# Editing an antibody Fv against a BON domain-containing protein

The target is a BON domain-containing protein from the Terrabacteria group.

Target sequence: MPLEDKQTRRLVEREVAKHPIDSSLMTVAVINGVAYLGGRAGPLRGALGRGVDVKRELGLIAEAVSQLRGIQDVVNDVQLGL

Starting Fv, numbered sequentially along each chain: VH: QVQLVQSGAEVKKPGSSVKVSCKASGGTYNVYAISWVRQAPGQGLEWMGWIIPILGITNYAQKFQGRVIITADESSNTAYMELNSLKSEDTAVYYCAKEVGPDPGSKILDLNNGLEIWGQGTMVTVSS VL: DIVLTQTPLSLPVSLGDQASISCRSSQSLEDIFDHNALHWYLQKPGQSPKLLIYKASNRASGVPDRFSGSGSGTDFTLKISRVEAEDLGVYFCSQNLQGSPMTFGAGTKLELK

Predicted starting complex, target first:
Amino acid sequence: MPLEDKQTRRLVEREVAKHPIDSSLMTVAVINGVAYLGGRAGPLRGALGRGVDVKRELGLIAEAVSQLRGIQDVVNDVQLGL
Amino acid sequence: QVQLVQSGAEVKKPGSSVKVSCKASGGTYNVYAISWVRQAPGQGLEWMGWIIPILGITNYAQKFQGRVIITADESSNTAYMELNSLKSEDTAVYYCAKEVGPDPGSKILDLNNGLEIWGQGTMVTVSS
Amino acid sequence: DIVLTQTPLSLPVSLGDQASISCRSSQSLEDIFDHNALHWYLQKPGQSPKLLIYKASNRASGVPDRFSGSGSGTDFTLKISRVEAEDLGVYFCSQNLQGSPMTFGAGTKLELK
Repeated sequence: MPLEDKQTRRLVEREVAKHPIDSSLMTVAVINGVAYLGGRAGPLRGALGRGVDVKRELGLIAEAVSQLRGIQDVVNDVQLGL
Repeated sequence: QVQLVQSGAEVKKPGSSVKVSCKASGGTYNVYAISWVRQAPGQGLEWMGWIIPILGITNYAQKFQGRVIITADESSNTAYMELNSLKSEDTAVYYCAKEVGPDPGSKILDLNNGLEIWGQGTMVTVSS
Repeated sequence: DIVLTQTPLSLPVSLGDQASISCRSSQSLEDIFDHNALHWYLQKPGQSPKLLIYKASNRASGVPDRFSGSGSGTDFTLKISRVEAEDLGVYFCSQNLQGSPMTFGAGTKLELK
């Protein structure tokens, strides 16, 4: 099995964390320059989540991840809802 | 144009295992998910699981968790599905299938596309 | 699991008729990119399924324009504007919404009257 690129995975995780969504149940792997985004994401509670379109934010995350150095492709398998 | 060619028909005894191969030619499927779907005689379609070959990540249908092993060998462009502890109700045609690829110019595969390319199917008969 | 209910289960037609097949989902199939993860297949006897429509309304490569798909959320429709002999067989809808196991409808048999 190919080894995971833990350094690039941390860059992806940092990118995810910039977005105003609850990403606490998301999973990230980076293997051979391919980022896998999985798990679940949903709205933040309270005022921080008000008016935020989680679907739109996940699309922005996938696009931003695709632009990171060391990422060739992104596989997005994130489910909406916590 | 990607083509998926599967291994030949098999007759198995209950309690045994079967391993079906699915070889890709005319392209690569390393980024795309490869699904395994079965169809019992006269019945509908039942998804078993998928693998993303370049990642080695698998996802199994709950019904088959613990009995199915899906693997891929990138060097030979071949995916495999192994089903253990066979029962007569496992008699079916087993298909491998590849999803529609990403839009042109996109690096993002969203794993929500249709199964564009299907293998020819492998009949597995389980009888005593 | 997401349940897909197809109606009708059998659809007798004459060649040249318009045909319409329904697929209803137990929950919304809108994905994280605002696409509907609902697909249509035709299976002829002794053959593998063939993709006709993906993401509710996109025709797959080589599929004639007499096939069209529509709908969103939970209700989807496949239409054939003028049925030809090569269109006879069983039609399945399927869904593969991210994070959910892929499921299929029970099928609709398109057959001659």

All structures and outcomes here are computed predictions, untested by experiment.

## CDR-H3 and the light-chain loops

The first design carries heavy K107R + light F33S, and the starting Fv, our incumbent, is predicted to remain by far the better binder. Heavy K107 hydrogen-bonds to the backbone of target S66, lies against S66 and Q72, and pairs backbones with target V74. Light F33 rests on target G59 and N76. The edited Fv cannot be placed reliably, so there are no new contacts to read, and neither edit can be singled out.

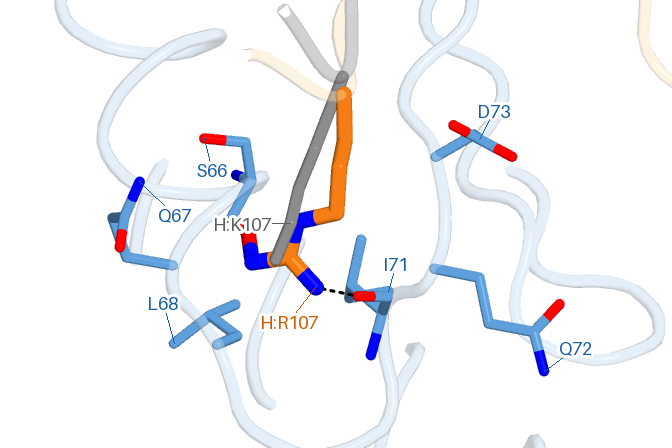
Heavy K107R near target S66, I71 and Q72, with the old side chain gray, the new one orange and target residues blue. Each close-up shows one of several predicted models, with close polar atoms joined by dashes; a bond that most other predictions lack is treated as absent in the text.

The design with heavy L111F should bind less tightly than the incumbent. Leucine and phenylalanine both sit against target V75 and D77, so the contacts do not explain the loss. Perhaps a rigid ring fits this spot less comfortably than a smaller, branched side chain.

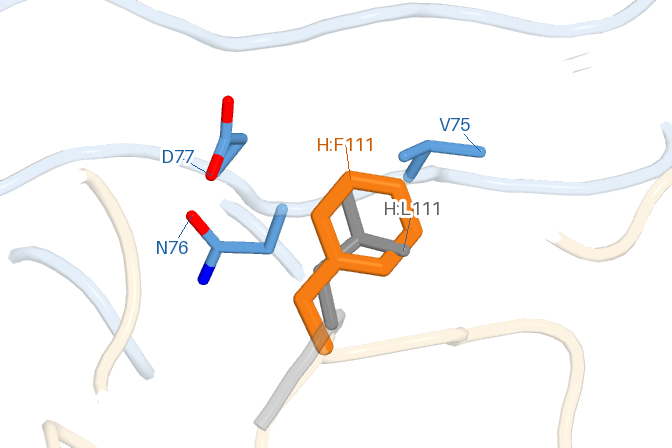
Heavy L111F beside target V75, N76 and D77.

With light D34K + G99Q, predicted affinity falls sharply. Light D34 forms a salt bridge with target K55, while light G99 grazes target D77 and Q79. No trustworthy pose emerges for the new design. Replacing an attraction with two facing positive charges is a plausible cause, though the glutamine may also contribute.

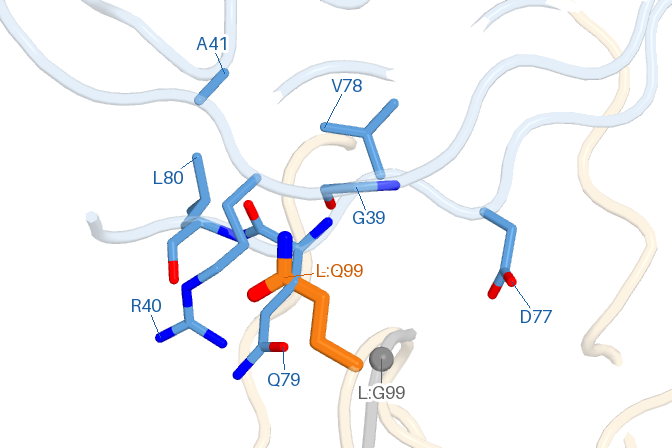
Light G99Q laid onto the incumbent's pose, near target D77, V78 and Q79.

The heavy L109Y form is predicted to perform better than the incumbent, and replaces it. Both residues make backbone hydrogen bonds with target V74 and N76, much as neighboring strands do in a sheet. Tyrosine also lies against target D73 and V75. The gain probably comes from covering more of the strand while preserving that pairing.

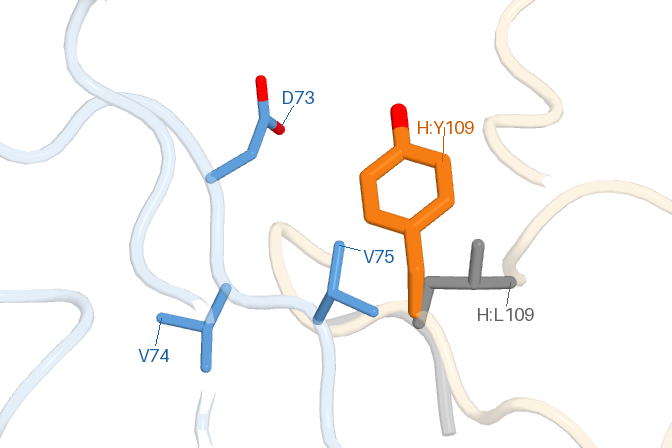
Heavy L109Y with target D73, V74 and V75.

## CDR-H2, CDR-L1 and CDR-L3

Adding heavy L55I is expected to outdo the incumbent, so this edit is also carried forward. Isoleucine meets the same hydrophobic patch as leucine: target I31, V34 and Y36. Around it, heavy I54 gains a backbone hydrogen bond to target N32 and heavy V31 reaches target D73, while heavy I52 leaves target Y36. Isoleucine branches closer to the backbone, which may seat the loop more favorably.

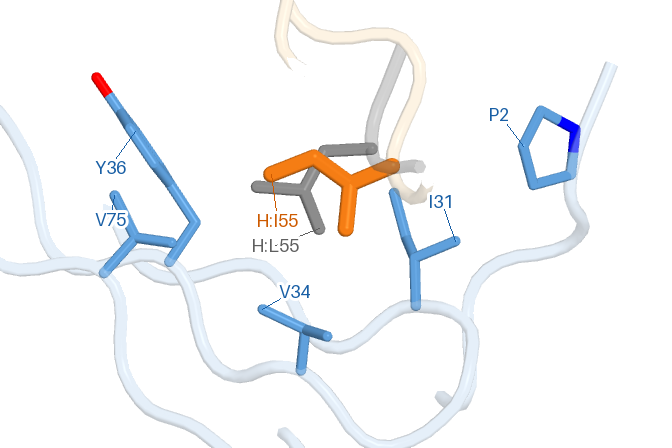
Heavy L55I among target I31, V34 and Y36.

The design with light F33L + G99V should bind far less tightly than the incumbent. Light F33 rests on target N76, whereas leucine only brushes target K55 and G59. The valine merely skims target D77 and Q79. Heavy I54 also loses its bond to target N32, although heavy Y109 picks up target D73, a contact that comes and goes between designs. Losing the ring may matter, but this pair cannot separate the edits.

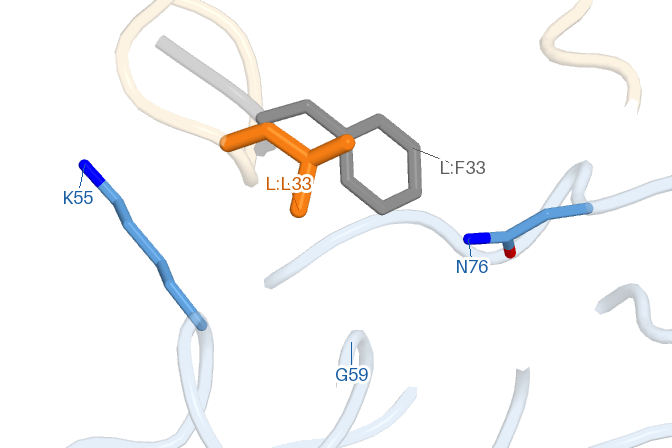
Light F33L near target K55, G59 and N76.

As a result of heavy I57P, computed affinity drops steeply. Proline touches target Y36 just as isoleucine does, and heavy I52, E74 and Y109 gain contacts with target Y36, P2 and D73, respectively. However, heavy I54 loses its bond to target N32, and light I32 leaves target L58. Proline restricts the backbone and has no amide hydrogen, so it may distort CDR-H2.

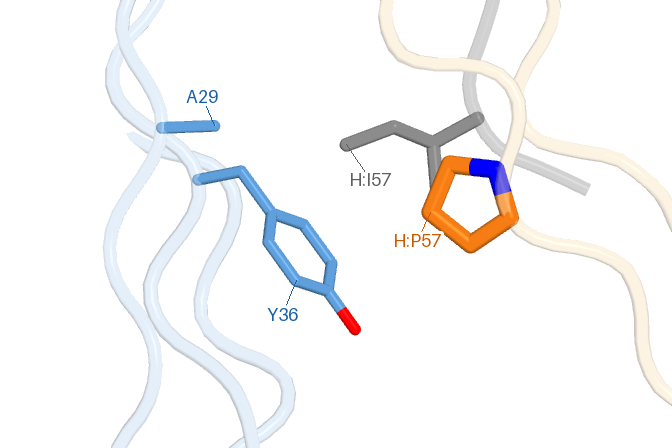
Heavy I57P beside target A29 and Y36.

The heavy I55A + light G99H form is predicted to perform worse than the incumbent. Where glycine hardly reaches the target, histidine lies along target D77, V78 and Q79 and hydrogen-bonds to the backbones of the first two. Alanine, meanwhile, keeps target I31 but gives up V34 and Y36. Lost hydrophobic packing may outweigh the new bonds, though histidine is not tested alone.

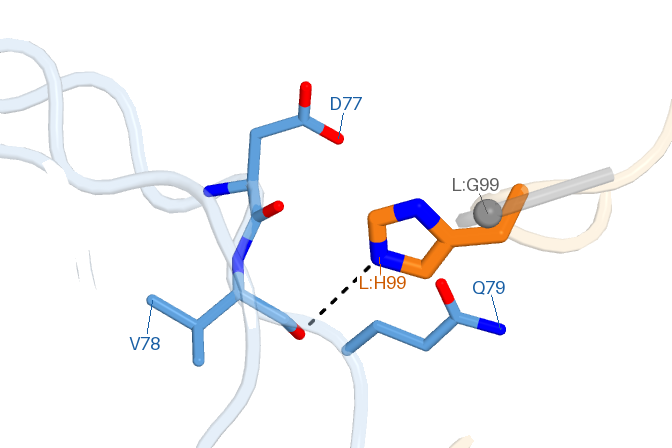
Light G99H with target D77, V78 and Q79.

## The margins of the interface

With heavy Y29R + D110S in place, the design is expected to outperform the incumbent, and both edits are kept. Heavy position 29 has no lasting target contact with either residue, and heavy position 110 only grazes target N76 before and after. Elsewhere, light I32 gains target K55 and light F33 loses target N76. These contacts do not readily explain the gain. Altered loop shape or a more positive charge could contribute, and neither edit can claim the credit.

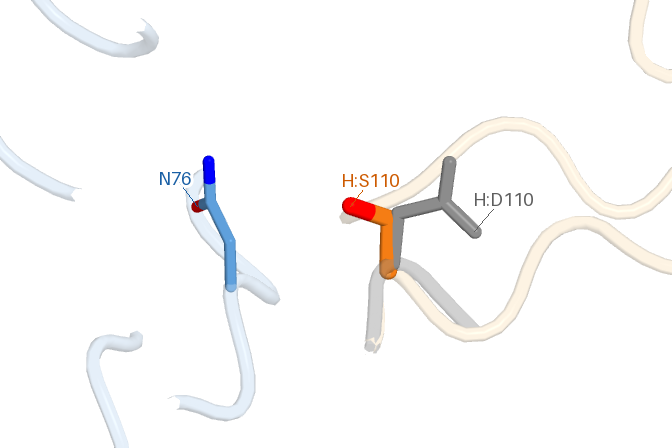
Heavy D110S near target N76.

The design with heavy V100P + light P101L should bind about as tightly as the incumbent, which stays. Neither position engages the target steadily, before or after. The loops appear to tolerate gaining one proline and losing another, although opposing effects could be cancelling.

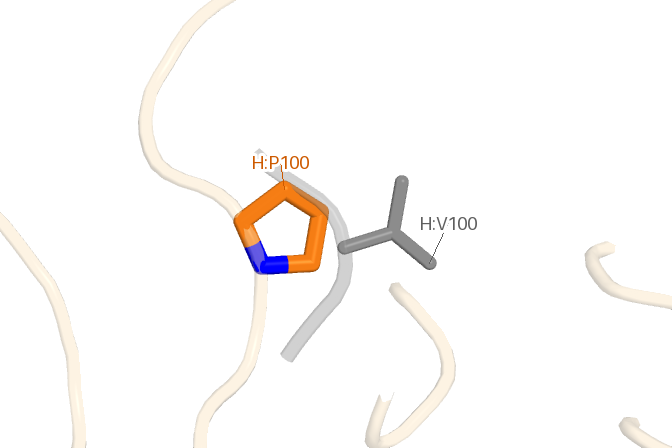
Heavy V100P, with no target residue close enough to draw.

With light F33L alone, predicted affinity decreases. In this background neither phenylalanine nor leucine holds a target contact, yet heavy K107 loses a hydrogen bond to the backbone of target I71. The ring may therefore act indirectly, supporting the loops that do touch the target. That would fit the earlier losses in designs that replace it.

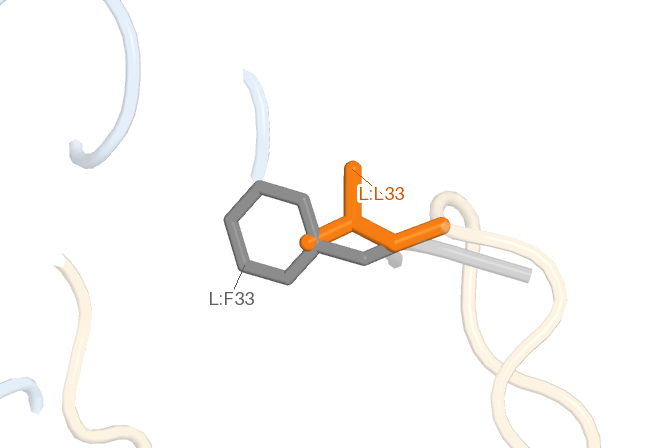
Light F33L, with the old binder laid onto the new pose and no target residue near enough to draw.

The heavy S106R + light H35N form is modelled as a weaker binder than the incumbent. Neither original residue has a steady target partner. The arginine only brushes target D73, and the asparagine finds no partner. The contacts leave the loss unexplained, but they show that nearby opposite charges need not form a salt bridge.

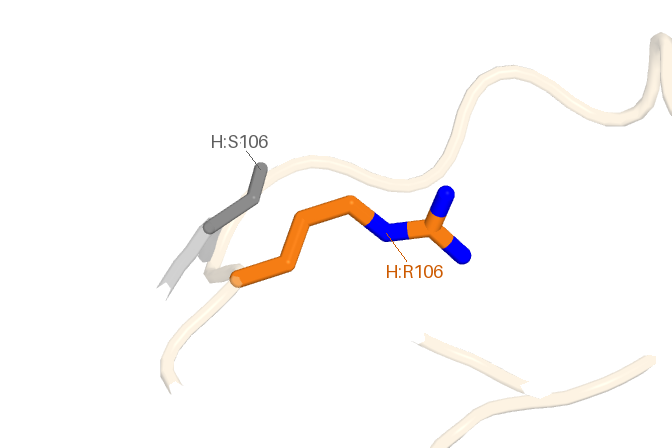
Heavy S106R, with no target residue in drawing range.

If heavy P102G + S106R is introduced, the incumbent is expected to remain the better binder. Arginine again just reaches target D73, heavy Y109 regains that residue, and heavy position 102 stays clear of the target. Glycine may loosen CDR-H3. Heavy S106R is suspect because it appears in both of these weaker designs, but neither isolates it.

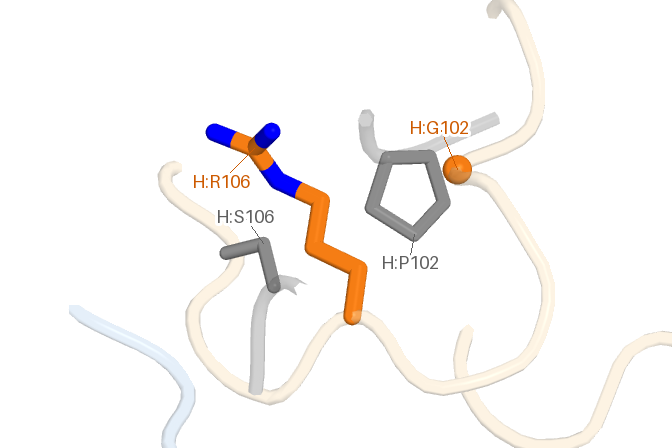
Heavy P102G + S106R, with no target residue close enough to show.

## The light chain around target K55

The design with light I32Q + S100E should bind less tightly than the incumbent. Light I32 sits against K55 and L58 on the target helix, whereas glutamine only skims target K55, G59 and N76. The glutamate loses serine's faint touch on target Q79. Heavy-chain contacts shift too: heavy Y32 gains a hydrogen bond to target D73, while heavy I54 loses its bond to target N32. Giving up hydrophobic contact with the helix is a plausible, unproven cause.

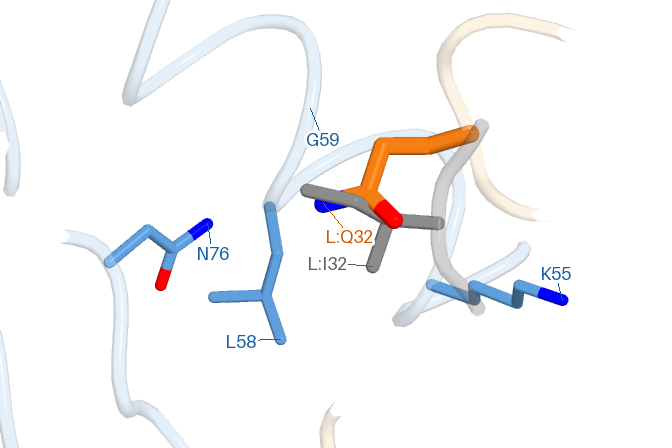
Light I32Q near target K55, L58, G59 and N76.

After light D31W + D34E, predicted affinity roughly holds, and the incumbent is retained. Tryptophan trades the backbone hydrogen bond from light D31 to target K55 for packing against target K55 and L80. Glutamate keeps the charge of light D34 but loses its salt bridge, and light G99 loses a backbone hydrogen bond to target D77. The added packing may compensate for these polar losses.

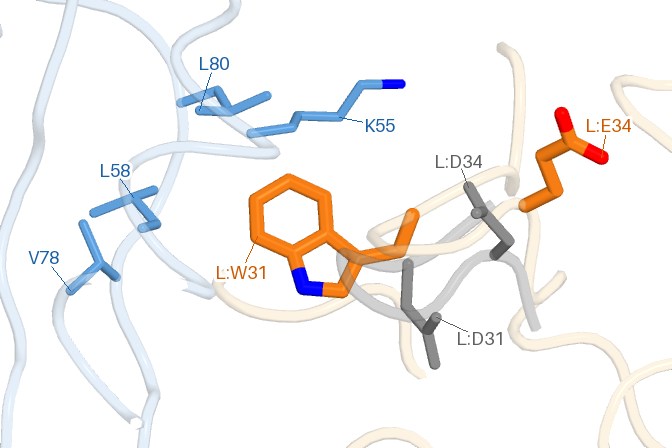
Light D31W + D34E with target K55, L58, V78 and L80.

## The whole interface

The best design carries heavy Y29R + L55I + L109Y + D110S and an unchanged light chain. It is predicted to bind far better than the starting Fv, with a confidently modelled interface.

Final Fv: VH: QVQLVQSGAEVKKPGSSVKVSCKASGGTRNVYAISWVRQAPGQGLEWMGWIIPIIGITNYAQKFQGRVIITADESSNTAYMELNSLKSEDTAVYYCAKEVGPDPGSKIYSLNNGLEIWGQGTMVTVSS VL: DIVLTQTPLSLPVSLGDQASISCRSSQSLEDIFDHNALHWYLQKPGQSPKLLIYKASNRASGVPDRFSGSGSGTDFTLKISRVEAEDLGVYFCSQNLQGSPMTFGAGTKLELK

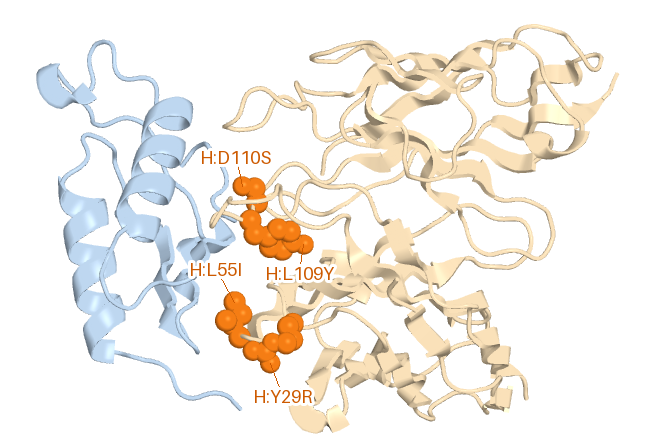
The final complex, with the target pale blue, the binder pale orange and side chains that differ from the start as orange spheres.

The predictions favor a CDR-H3 that pairs with the target strand at V74 and N76 through the backbones of heavy K107 and Y109. Along that strand, they prefer tyrosine to leucine at heavy 109 and leucine to phenylalanine at heavy 111. Over target I31, V34 and Y36, they favor branched hydrophobic side chains in CDR-H2, particularly isoleucine at heavy 55.

At the target helix, the favored design sets hydrophobic light I32 against target K55 and L58, with acidic light E30 and D34 bridging to that lysine, though packing may substitute for some of the polar contact. Light F33 and the heavy R29 and S110 pair are favored despite little direct contact.

The predictions argue against proline at heavy 57 and leucine at light 33. Less certainly, because the edits come in pairs, they disfavor a positive charge at light 34, a polar residue at light 32, a small one at heavy 55, and arginine at heavy 106 or 107.